The target is a Uma2 family endonuclease from an Anaerolineae bacterium, possibly just one domain of it.

Target sequence: MTLSPARGVTVEEFERFALLPENLGRKLQLINGEIVEEMPKLAHARISVRLIAWLLEYLRRSPIGEVFNELRITLEDESHNAVVPDICVVVERRGELGALGDNDPLPFMPDLLIEIQSEGQGDRHMRDLADYYLARGGQMVWLIYPDRKLVEWLTPTERRLLTLDGTIPYPCKHYSPEYAPRR

Starting binder sequence: RRRDDDDDDDDERLLELALRNSSSFKSIKSSNLPPALRLAILVMIIKALNGNDDFDDVFKLIDAVEERFSSS

This is the structural model for those sequences.
């Protein structure tokens, strides 16, 4: 008999917990062995619905990928992580989706991920999640901050923070590393 | 003075923001996500943050941005 490791909840334990009747419908993730709950509010829900609808239409016109909301991602070699991005788009490995059952989590990282800050999610949490996605194969992450009307996009090599009125919030002196013109 | 709430002014600012980011999107080395999709997502996010829910308005602007991106 093996004692449970001290480093927290495993994906297997988390999946049993998340499927208990009292937990159905809760927005739960497993991040480094810790169960985390998200409590989205009106702004989060409104933005999410609009983005999904517009991405669906965009992808019908240019069918390079498939968009999902609330898709659980459980990477095979990571026993303490089960993440659920608000919105994601699978492009490169779209052809592998047909091998999955309807009840299977996604075993690989999507190309595009969008996170919308909800109450209780700090800026550090948002960026740690983006770093996780990018480290495991994500190609672009968008972080949306509805209360401050900020947008951040991140790739493995580049990060940019944007405001709706063109103001660059601290600490960025330049909101784009590309501000210097190319020759 | 208050920020203008005229839809034409807001769209003009969004178009300018998208165009300022367009060269960054062209220079990003990821081949999985076309620059046109990145620009479209930027437009979508800004429109959603501003409370817009008009499909035709959003896609008209996406088309305008993509046309200018393709012609550069």
């Amino acid at each position: 008999m093996t004692l449970s490791p001290a480093r927290g909840v495993t994906v297997e334990e988390f999946e049993r917990f998340a499927l208990l009747p009292e937990n159905l419908g809760r927005k739960l993730q497993l991040i480094n062995g810790e169960i985390v709950e998200e409590m989205p509010k009106l702004a989060h829900a409104r933005i999410s619905v609009r983005l999904i609808a517009w991405l669906l239409e965009y992808l019908r016109r240019s069918p390079i990928g498939e968009v999902f909301n609330e898709l659980r991602i459980t990477l095979e070699d990571e026993s303490h992580n089960a993440v659920v991005p608000d919105i994601c788009v699978v492009v490169e490995r779209r052809g592998e989706l047909g091998a999955l059952g309807d009840n299977d989590p996604l075993p690989f990282m999507p190309d595009l991920l969008i996170e919308i800050q909800s109450e209780g999610q700090g800026d550090r949490h948002m960026r740690d999640l983006a770093d996780y996605y990018l480290a495991r194969g994500g190609q672009m992450v968008w972080l949306i901050y509805p209360d401050r009307k900020l947008v951040e996009w991140l790739t493995p090599t580049e990060r940019r923070l944007l405001t709706l009125d063109g103001t660059i919030p601290y600490p960025c002196k330049h909101y784009s590393p590309e501000y210097a013109p190319r020759r | 003075r208050r920020r203008d709430d005229d839809d034409d002014d807001d769209d003009e600012r969004l178009l300018e923001l998208a165009l300022r980011n367009s060269s960054s999107f062209k220079s990003i080395k990821s081949s999985n996500l076309p620059p046109a999709l990145r620009l479209a997502i930027l437009v979508m996010i800004i429109k959603a943050l501003n409370g817009n829910d008009d499909f035709d308005d959003v896609f008209k602007l996406i088309d305008a941005v993509e046309e200018r991106f393709s012609s550069s």

All structures and outcomes here are computed rather than measured, so every statement about binding is a prediction from a modelled interface.

## Variant 1

What happens when the binder has phenylalanine in place of Arg3, glutamine in place of Asn21 and Ile41, and phenylalanine in place of Leu42? Arg3 makes no steady contact, Asn21 hydrogen-bonds to target Trp153, and both helix 2 residues touch target Trp142, with Ile41 also reaching Leu112.

Result: The variant underperforms the starting design, the first baseline, by a wide margin in silico. Gln21 loses the hydrogen bond and Gln41 loses target Leu112, although Phe42 adds target Leu162. A polar amide among hydrophobic residues at position 41 is one plausible cost.

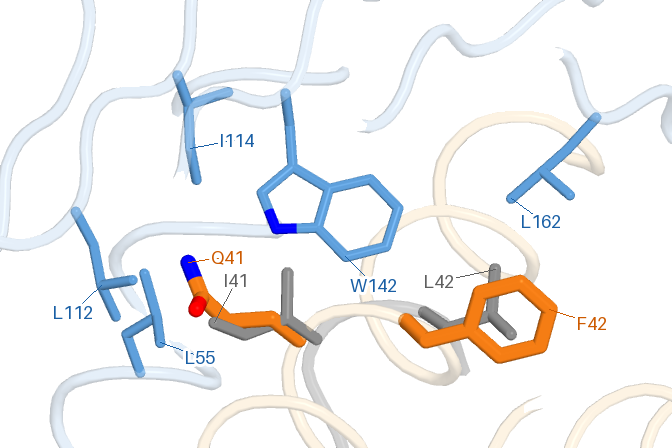
Glutamine in place of Ile41 and phenylalanine in place of Leu42 near target Leu112, Trp142 and Leu162, with old side chains gray, new ones orange and target residues blue. In every panel, a dashed line is a polar contact in that particular model; only those that persist from model to model count as bonds in the text.

## Variant 2

How does the binder fare with leucine in place of Asn50 and glutamine in place of Phe59? Asn50 grazes target Lys149 and Leu164, while Phe59, in helix 3, lies against target Trp54, Glu57, Tyr58 and Arg61.

Result: It underperforms in silico. Leu50 settles against target Leu164, but Gln59 only skims the surface that the ring covered, and helix 1 loses contacts too. The lost aromatic packing probably outweighs the gain.

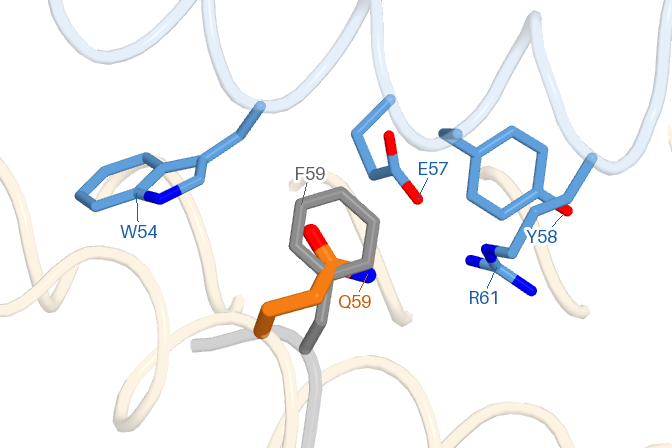
Glutamine in place of Phe59, beside target Trp54, Glu57, Tyr58 and Arg61.

## Variant 3

What about methionine in place of Leu37 and alanine in place of Leu49? Near opposite ends of binder helix 2, Leu37 touches target Tyr58, and Leu49 touches target Ile144, Pro146 and Leu164.

Result: In silico, the pair underperforms badly. No reliable binding pose emerges, so the new contacts are unknown. Alanine may leave a hydrophobic hollow unfilled, though the methionine could also contribute.

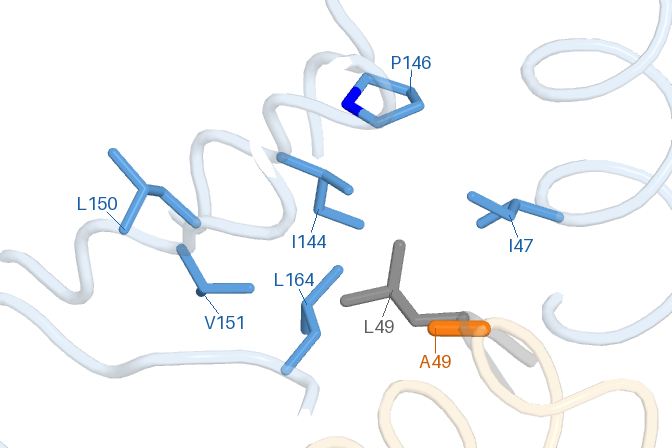
Alanine in place of Leu49, with target Ile144, Pro146 and Leu164.

## Variant 4

What follows from tyrosine in place of Ser23, tryptophan in place of Phe25, asparagine in place of Ala48 and aspartate in place of Phe59? Ser23 has no steady partner. Phe25 touches target Met140, Trp142 and Trp153; Ala48 touches target Ile47 and Trp54; Phe59 covers target Trp54, Glu57, Tyr58 and Arg61.

Result: This variant greatly underperforms in silico, and its placement on the target is uncertain. Crowding at 25, a polar group at 48 and a negative charge near target Glu57 are all possible causes.

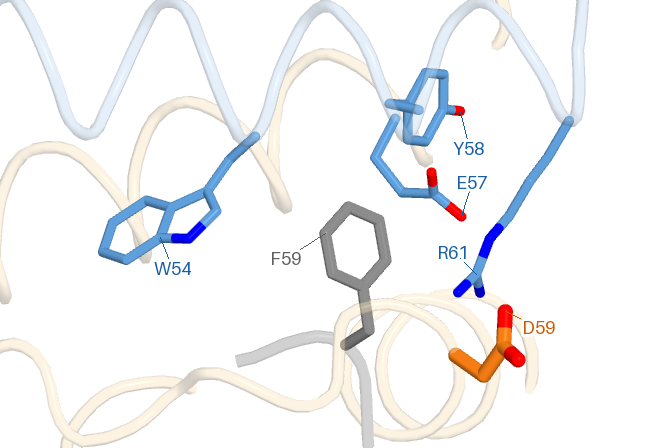
Aspartate in place of Phe59 near target Trp54, Glu57, Tyr58 and Arg61, with the variant laid onto the earlier design's pose.

## Variant 5

What is the effect of valine in place of Ala36 and aspartate in place of Lys47? Both sit in binder helix 2, where Ala36 brushes target Tyr58 and Lys47 rests on target Trp54.

Result: The design underperforms sharply in silico. Both new residues keep the same partners, while helix 1 loses contacts with target Trp153 and Met140. Lysine's long, positive side chain probably suits an aromatic face better than aspartate does, and valine is less favorable in a helix than alanine.

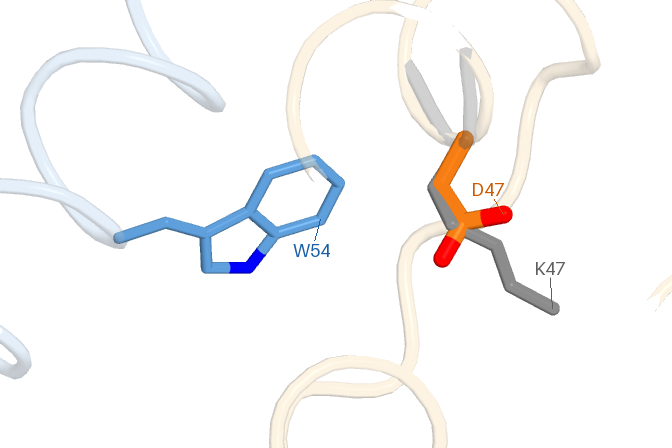
Aspartate in place of Lys47, next to target Trp54.

## Variant 6

What changes with isoleucine in place of Phe25 and phenylalanine in place of Leu37? Phe25, in helix 1, touches target Met140, Trp142 and Trp153, and Leu37 touches only target Tyr58.

Result: The variant outperforms the baseline in silico and replaces it, so both substitutions carry forward. Ile25 keeps the target tryptophans, and Phe37 reaches target Leu55, Tyr58, Ile64, Val89 and Leu112. Binder Leu17 also gains target Leu162 and Leu164. The ring likely fills a hydrophobic pocket, although neither substitution is tested alone.

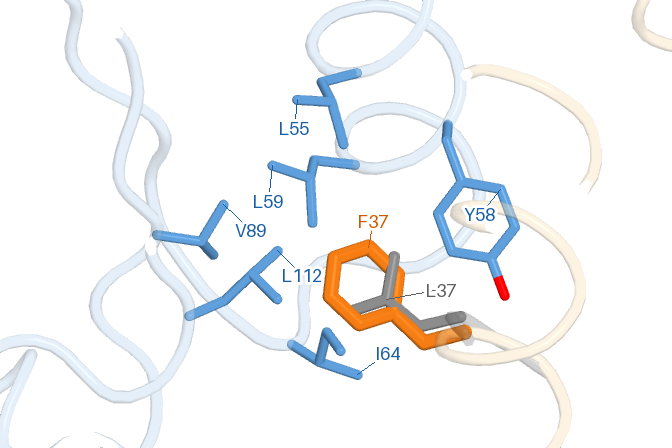
Phenylalanine in place of Leu37, among target Leu55, Tyr58, Ile64, Val89 and Leu112.

## Variant 7

How do methionine in place of Leu15 and valine in place of Ile25 compare? Within binder helix 1, Leu15 has no steady contact, while Ile25 meets target Trp142 and Trp153.

Result: They underperform in silico. Met15 stays off the interface, and Val25 keeps target Trp153 but loses Trp142. Valine may be a little too short for this site.

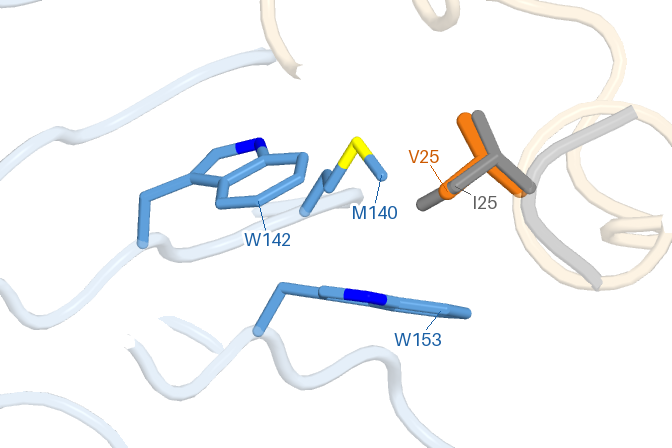
Valine in place of Ile25, near target Met140, Trp142 and Trp153.

## Variant 8

What comes of methionine in place of Leu14 and glutamate in place of Asn52? Leu14, in helix 1, grazes target Leu164, and the loop residue Asn52 grazes target Arg50.

Result: The variant matches the baseline in silico, and the baseline stays. Met14 remains marginal, and Glu52 touches target Trp54 without forming a salt bridge to Arg50. These edge positions seem to matter little.

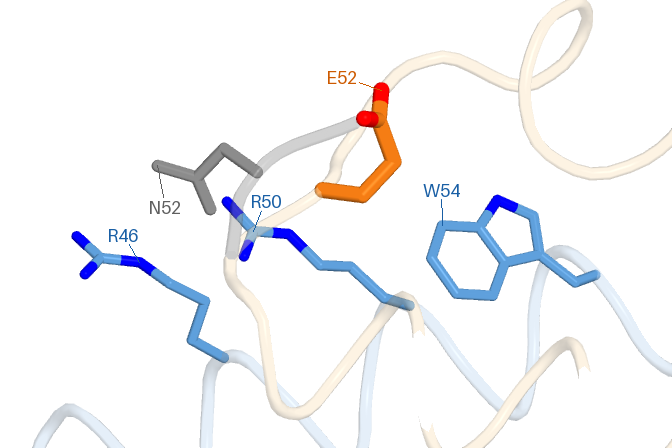
Glutamate in place of Asn52, near target Arg46, Arg50 and Trp54.

## Variant 9

What if the binder takes valine in place of Leu19, glutamate in place of Arg20, threonine in place of Ile45 and phenylalanine in place of Leu49? The first two have little or no target contact. Ile45 nestles among target Leu51, Trp142, Ile144 and Val151. Leu49 touches target Pro146, Lys149, Leu150 and Leu164, with a backbone hydrogen bond to Lys149.

Result: The combination underperforms in silico. Thr45 loses target Leu51 and brings a hydroxyl into hydrophobic surroundings. Phe49 touches more residues but loses the hydrogen bond, and binder Ala48 leaves target Trp54. Either substitution could be responsible.

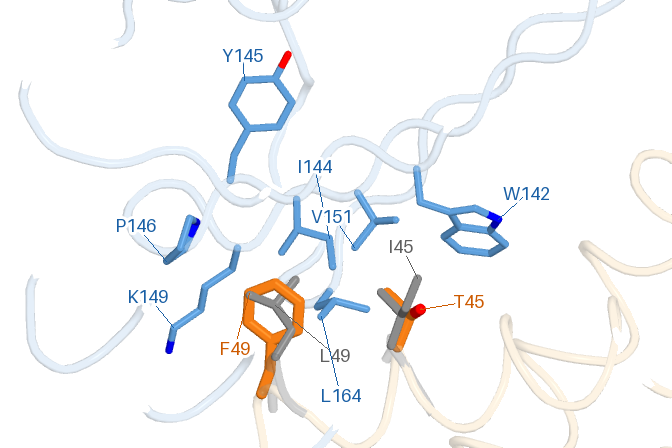
Phenylalanine in place of Leu49 and threonine in place of Ile45, with target Trp142, Ile144, Pro146, Lys149 and Val151.

## Variant 10

How does the interface respond to methionine in place of Leu33 and tyrosine in place of Ala40? Leu33, in a binder loop, touches target Leu112 and Met140, and Ala40 faces target Tyr58.

Result: In silico, it underperforms the baseline. Met33 trades its hydrophobic partners for target Gln139. Tyr40 hydrogen-bonds to the backbone of target Trp54, but binder Ile41 loses target Leu55 and binder Met44 loses target Tyr58. The new bond apparently does not repay the disturbed packing.

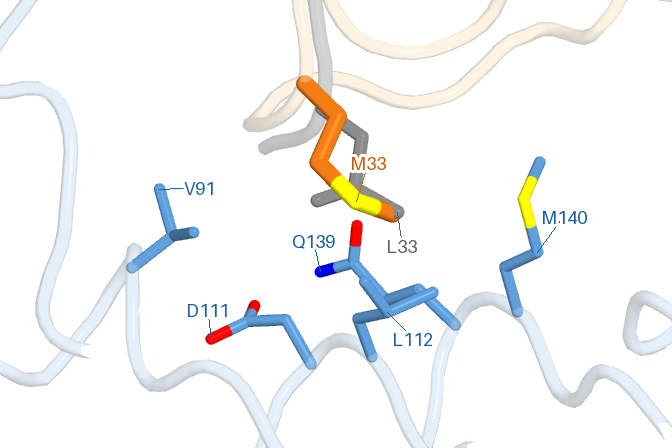
Methionine in place of Leu33, near target Leu112, Gln139 and Met140.

## Variant 11

What about aspartate in place of Glu16, isoleucine in place of Leu17, valine in place of Ile41 and threonine in place of Arg68? Glu16 and Arg68 lack steady contacts. Leu17 touches target Leu162 and Leu164, and Ile41 touches target Leu55, Leu112 and Trp142.

Result: Performance in silico is about level, so nothing carries forward. Ile17 loses target Leu162 and Val41 loses target Leu55. Given the earlier glutamine variant, staying hydrophobic may matter more at 41 than exact size.

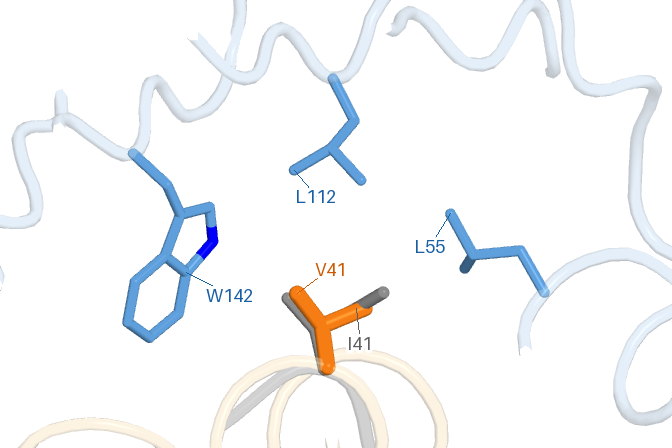
Valine in place of Ile41, with target Leu55, Leu112 and Trp142.

## Variant 12

What happens with isoleucine in place of Leu17 and lysine in place of Phe55? Leu17 lies on target Leu162 and Leu164, and Phe55, in helix 3, lies on target Ala53, Trp54 and Glu57.

Result: The variant keeps pace with the baseline in silico without replacing it. Ile17 retains only target Leu164, and Lys55 only target Glu57. The lost contacts appear dispensable.

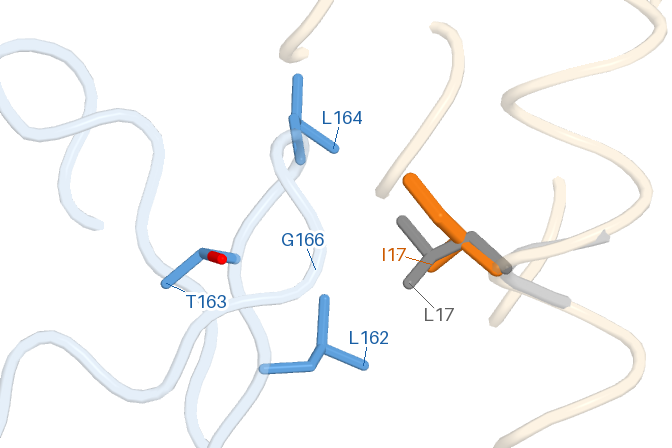
Isoleucine in place of Leu17, beside target Leu162 and Leu164.

## Variant 13

How does the binder do with arginine in place of Glu12 and glutamate in place of Phe55? Glu12 has no steady partner, while Phe55 touches target Ala53, Trp54 and Glu57.

Result: Again there is little difference in silico, and the baseline stands. Arg12 stays off the interface, and Glu55 touches target Trp54 despite the like charge of nearby Glu57. Tolerance of either charge suggests that position 55 is partly exposed to water.

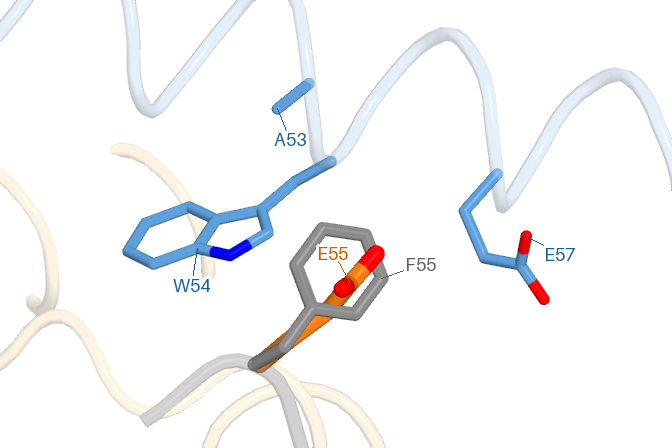
Glutamate in place of Phe55, near target Ala53, Trp54 and Glu57.

## Variant 14

What do isoleucine in place of Leu42 and phenylalanine in place of Leu49 bring? Leu42 touches target Trp142. Leu49 sits among target Pro146, Lys149, Leu150 and Leu164, its backbone hydrogen-bonded to Lys149.

Result: Together they underperform in silico. Ile42 keeps its partner. As in variant 9, Phe49 loses the hydrogen bond and binder Ala48 leaves target Trp54. The repeat suggests that the ring displaces this end of helix 2.

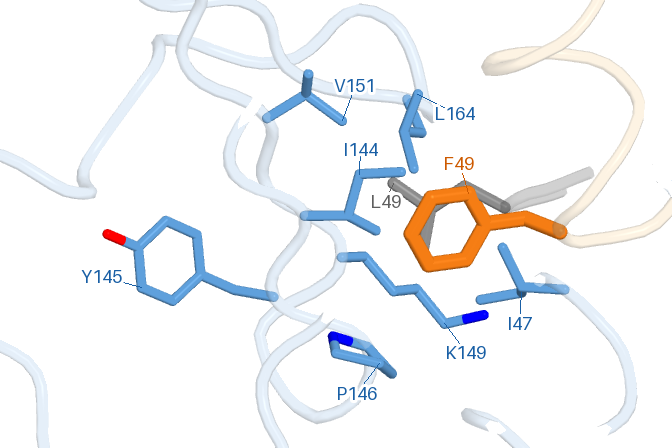
Phenylalanine in place of Leu49, among target Ile47, Ile144, Pro146, Lys149, Val151 and Leu164.

## Variant 15

What is the effect of arginine in place of Leu19, glutamate in place of Ser24, serine in place of Ile28 and methionine in place of Phe59? Leu19 has no steady contact, and Ser24 grazes target Trp153 and Arg160. Ile28, in a loop, touches target Met140 and Thr155, and Phe59 covers target Trp54, Glu57, Tyr58 and Arg61.

Result: This set underperforms in silico. Glu24 gains a salt bridge to target Arg160, but Ser28 makes only glancing contact and Met59 loses target Arg61. Reduced hydrophobic packing probably outweighs the new charge pair.

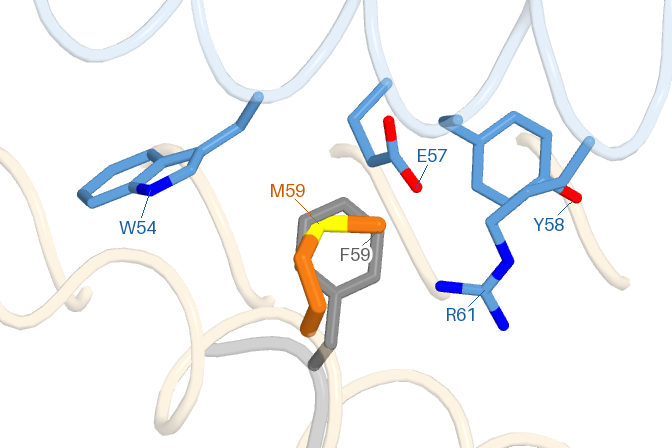
Methionine in place of Phe59, with target Trp54, Glu57, Tyr58 and Arg61.

## Variant 16

What follows from alanine in place of Ser24, threonine in place of Ser30, lysine in place of Arg38 and methionine in place of Phe55? Ser24 brushes target Trp153 and Arg160, and Ser30 brushes target Gln139. Arg38 touches target Met140, and Phe55 touches target Ala53, Trp54 and Glu57.

Result: The variant outperforms in silico and becomes the baseline, with all four substitutions kept. Ala24 rests against target Trp153, while the other three keep their partners. Binder Leu33 gains target Gln139, and binder Asn50 gains target Leu164. A small, helix-friendly alanine may suit the tryptophan face, but its share of the gain is unknown.

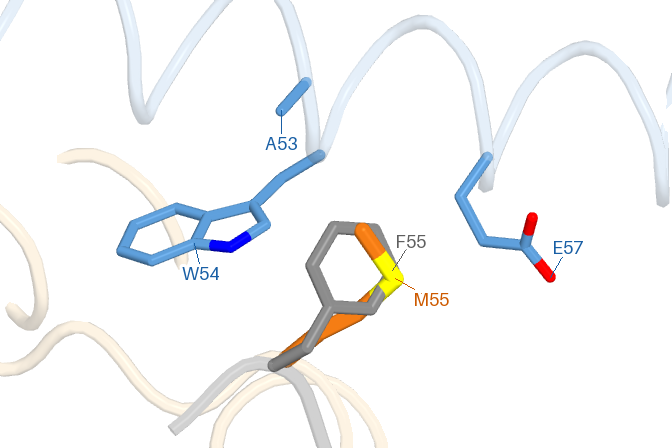
Methionine in place of Phe55, beside target Ala53, Trp54 and Glu57.

## Variant 17

How do phenylalanine in place of Leu17 and isoleucine in place of Ala24 fare? In binder helix 1, Leu17 touches target Leu162 and Leu164, and Ala24 touches target Trp153.

Result: The pair underperforms in silico. Both larger residues keep the same partners, so the contacts do not explain the drop.

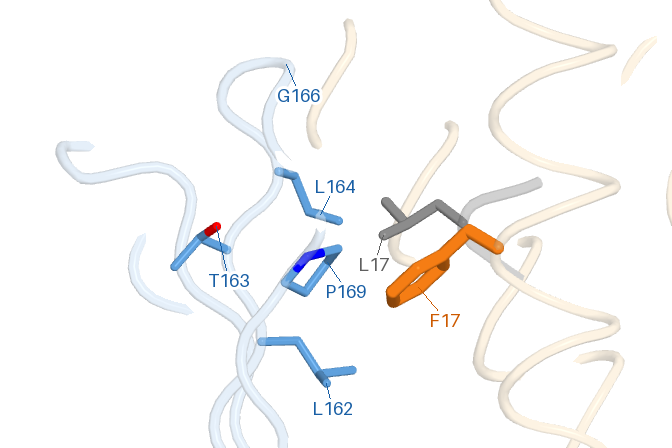
Phenylalanine in place of Leu17, near target Leu162 and Leu164.

## What the target wants

The best design overall is variant 16, which also carries the substitutions of variant 6. It outperforms the start in silico, and its interface is confidently predicted.

Final binder sequence: RRRDDDDDDDDERLLELALRNSSAIKSIKTSNLPPAFKLAILVMIIKALNGNDDMDDVFKLIDAVEERFSSS

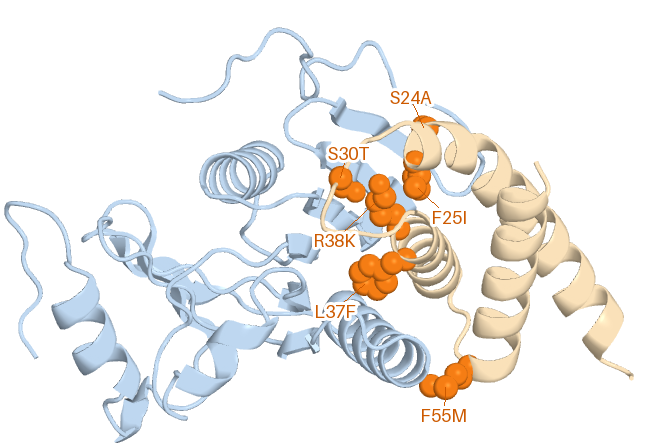
The whole final complex, with the target pale blue, the binder pale orange and side chains that differ from the start as orange spheres.

The predictions favor a hydrophobic face on binder helix 2, though every variant combines substitutions and single-position preferences remain inferences. Phe37 fills the pocket around target Leu55, Tyr58, Ile64, Val89 and Leu112. Aliphatic residues at binder positions 41, 42 and 45 cover target Trp142 and its neighbors, while binder Met44, Lys47 and Ala48 lie along target Trp54. Position 49 favors leucine over alanine or phenylalanine.

On one flank, the models favor binder Ala24 and Ile25 against target Trp153, leucine or isoleucine at 17 against target Leu164, and hydrophobic loop residues at 28 and 33. On the other, they favor keeping binder Phe59 over target Trp54 and Tyr58, while position 55 accepts varied side chains.

The predictions argue against polar residues at binder positions 41, 45, 48 and 59, aspartate at 47, and added bulk at 17, 24 and 40. An extra hydrogen bond or salt bridge does not appear to compensate for lost hydrophobic packing.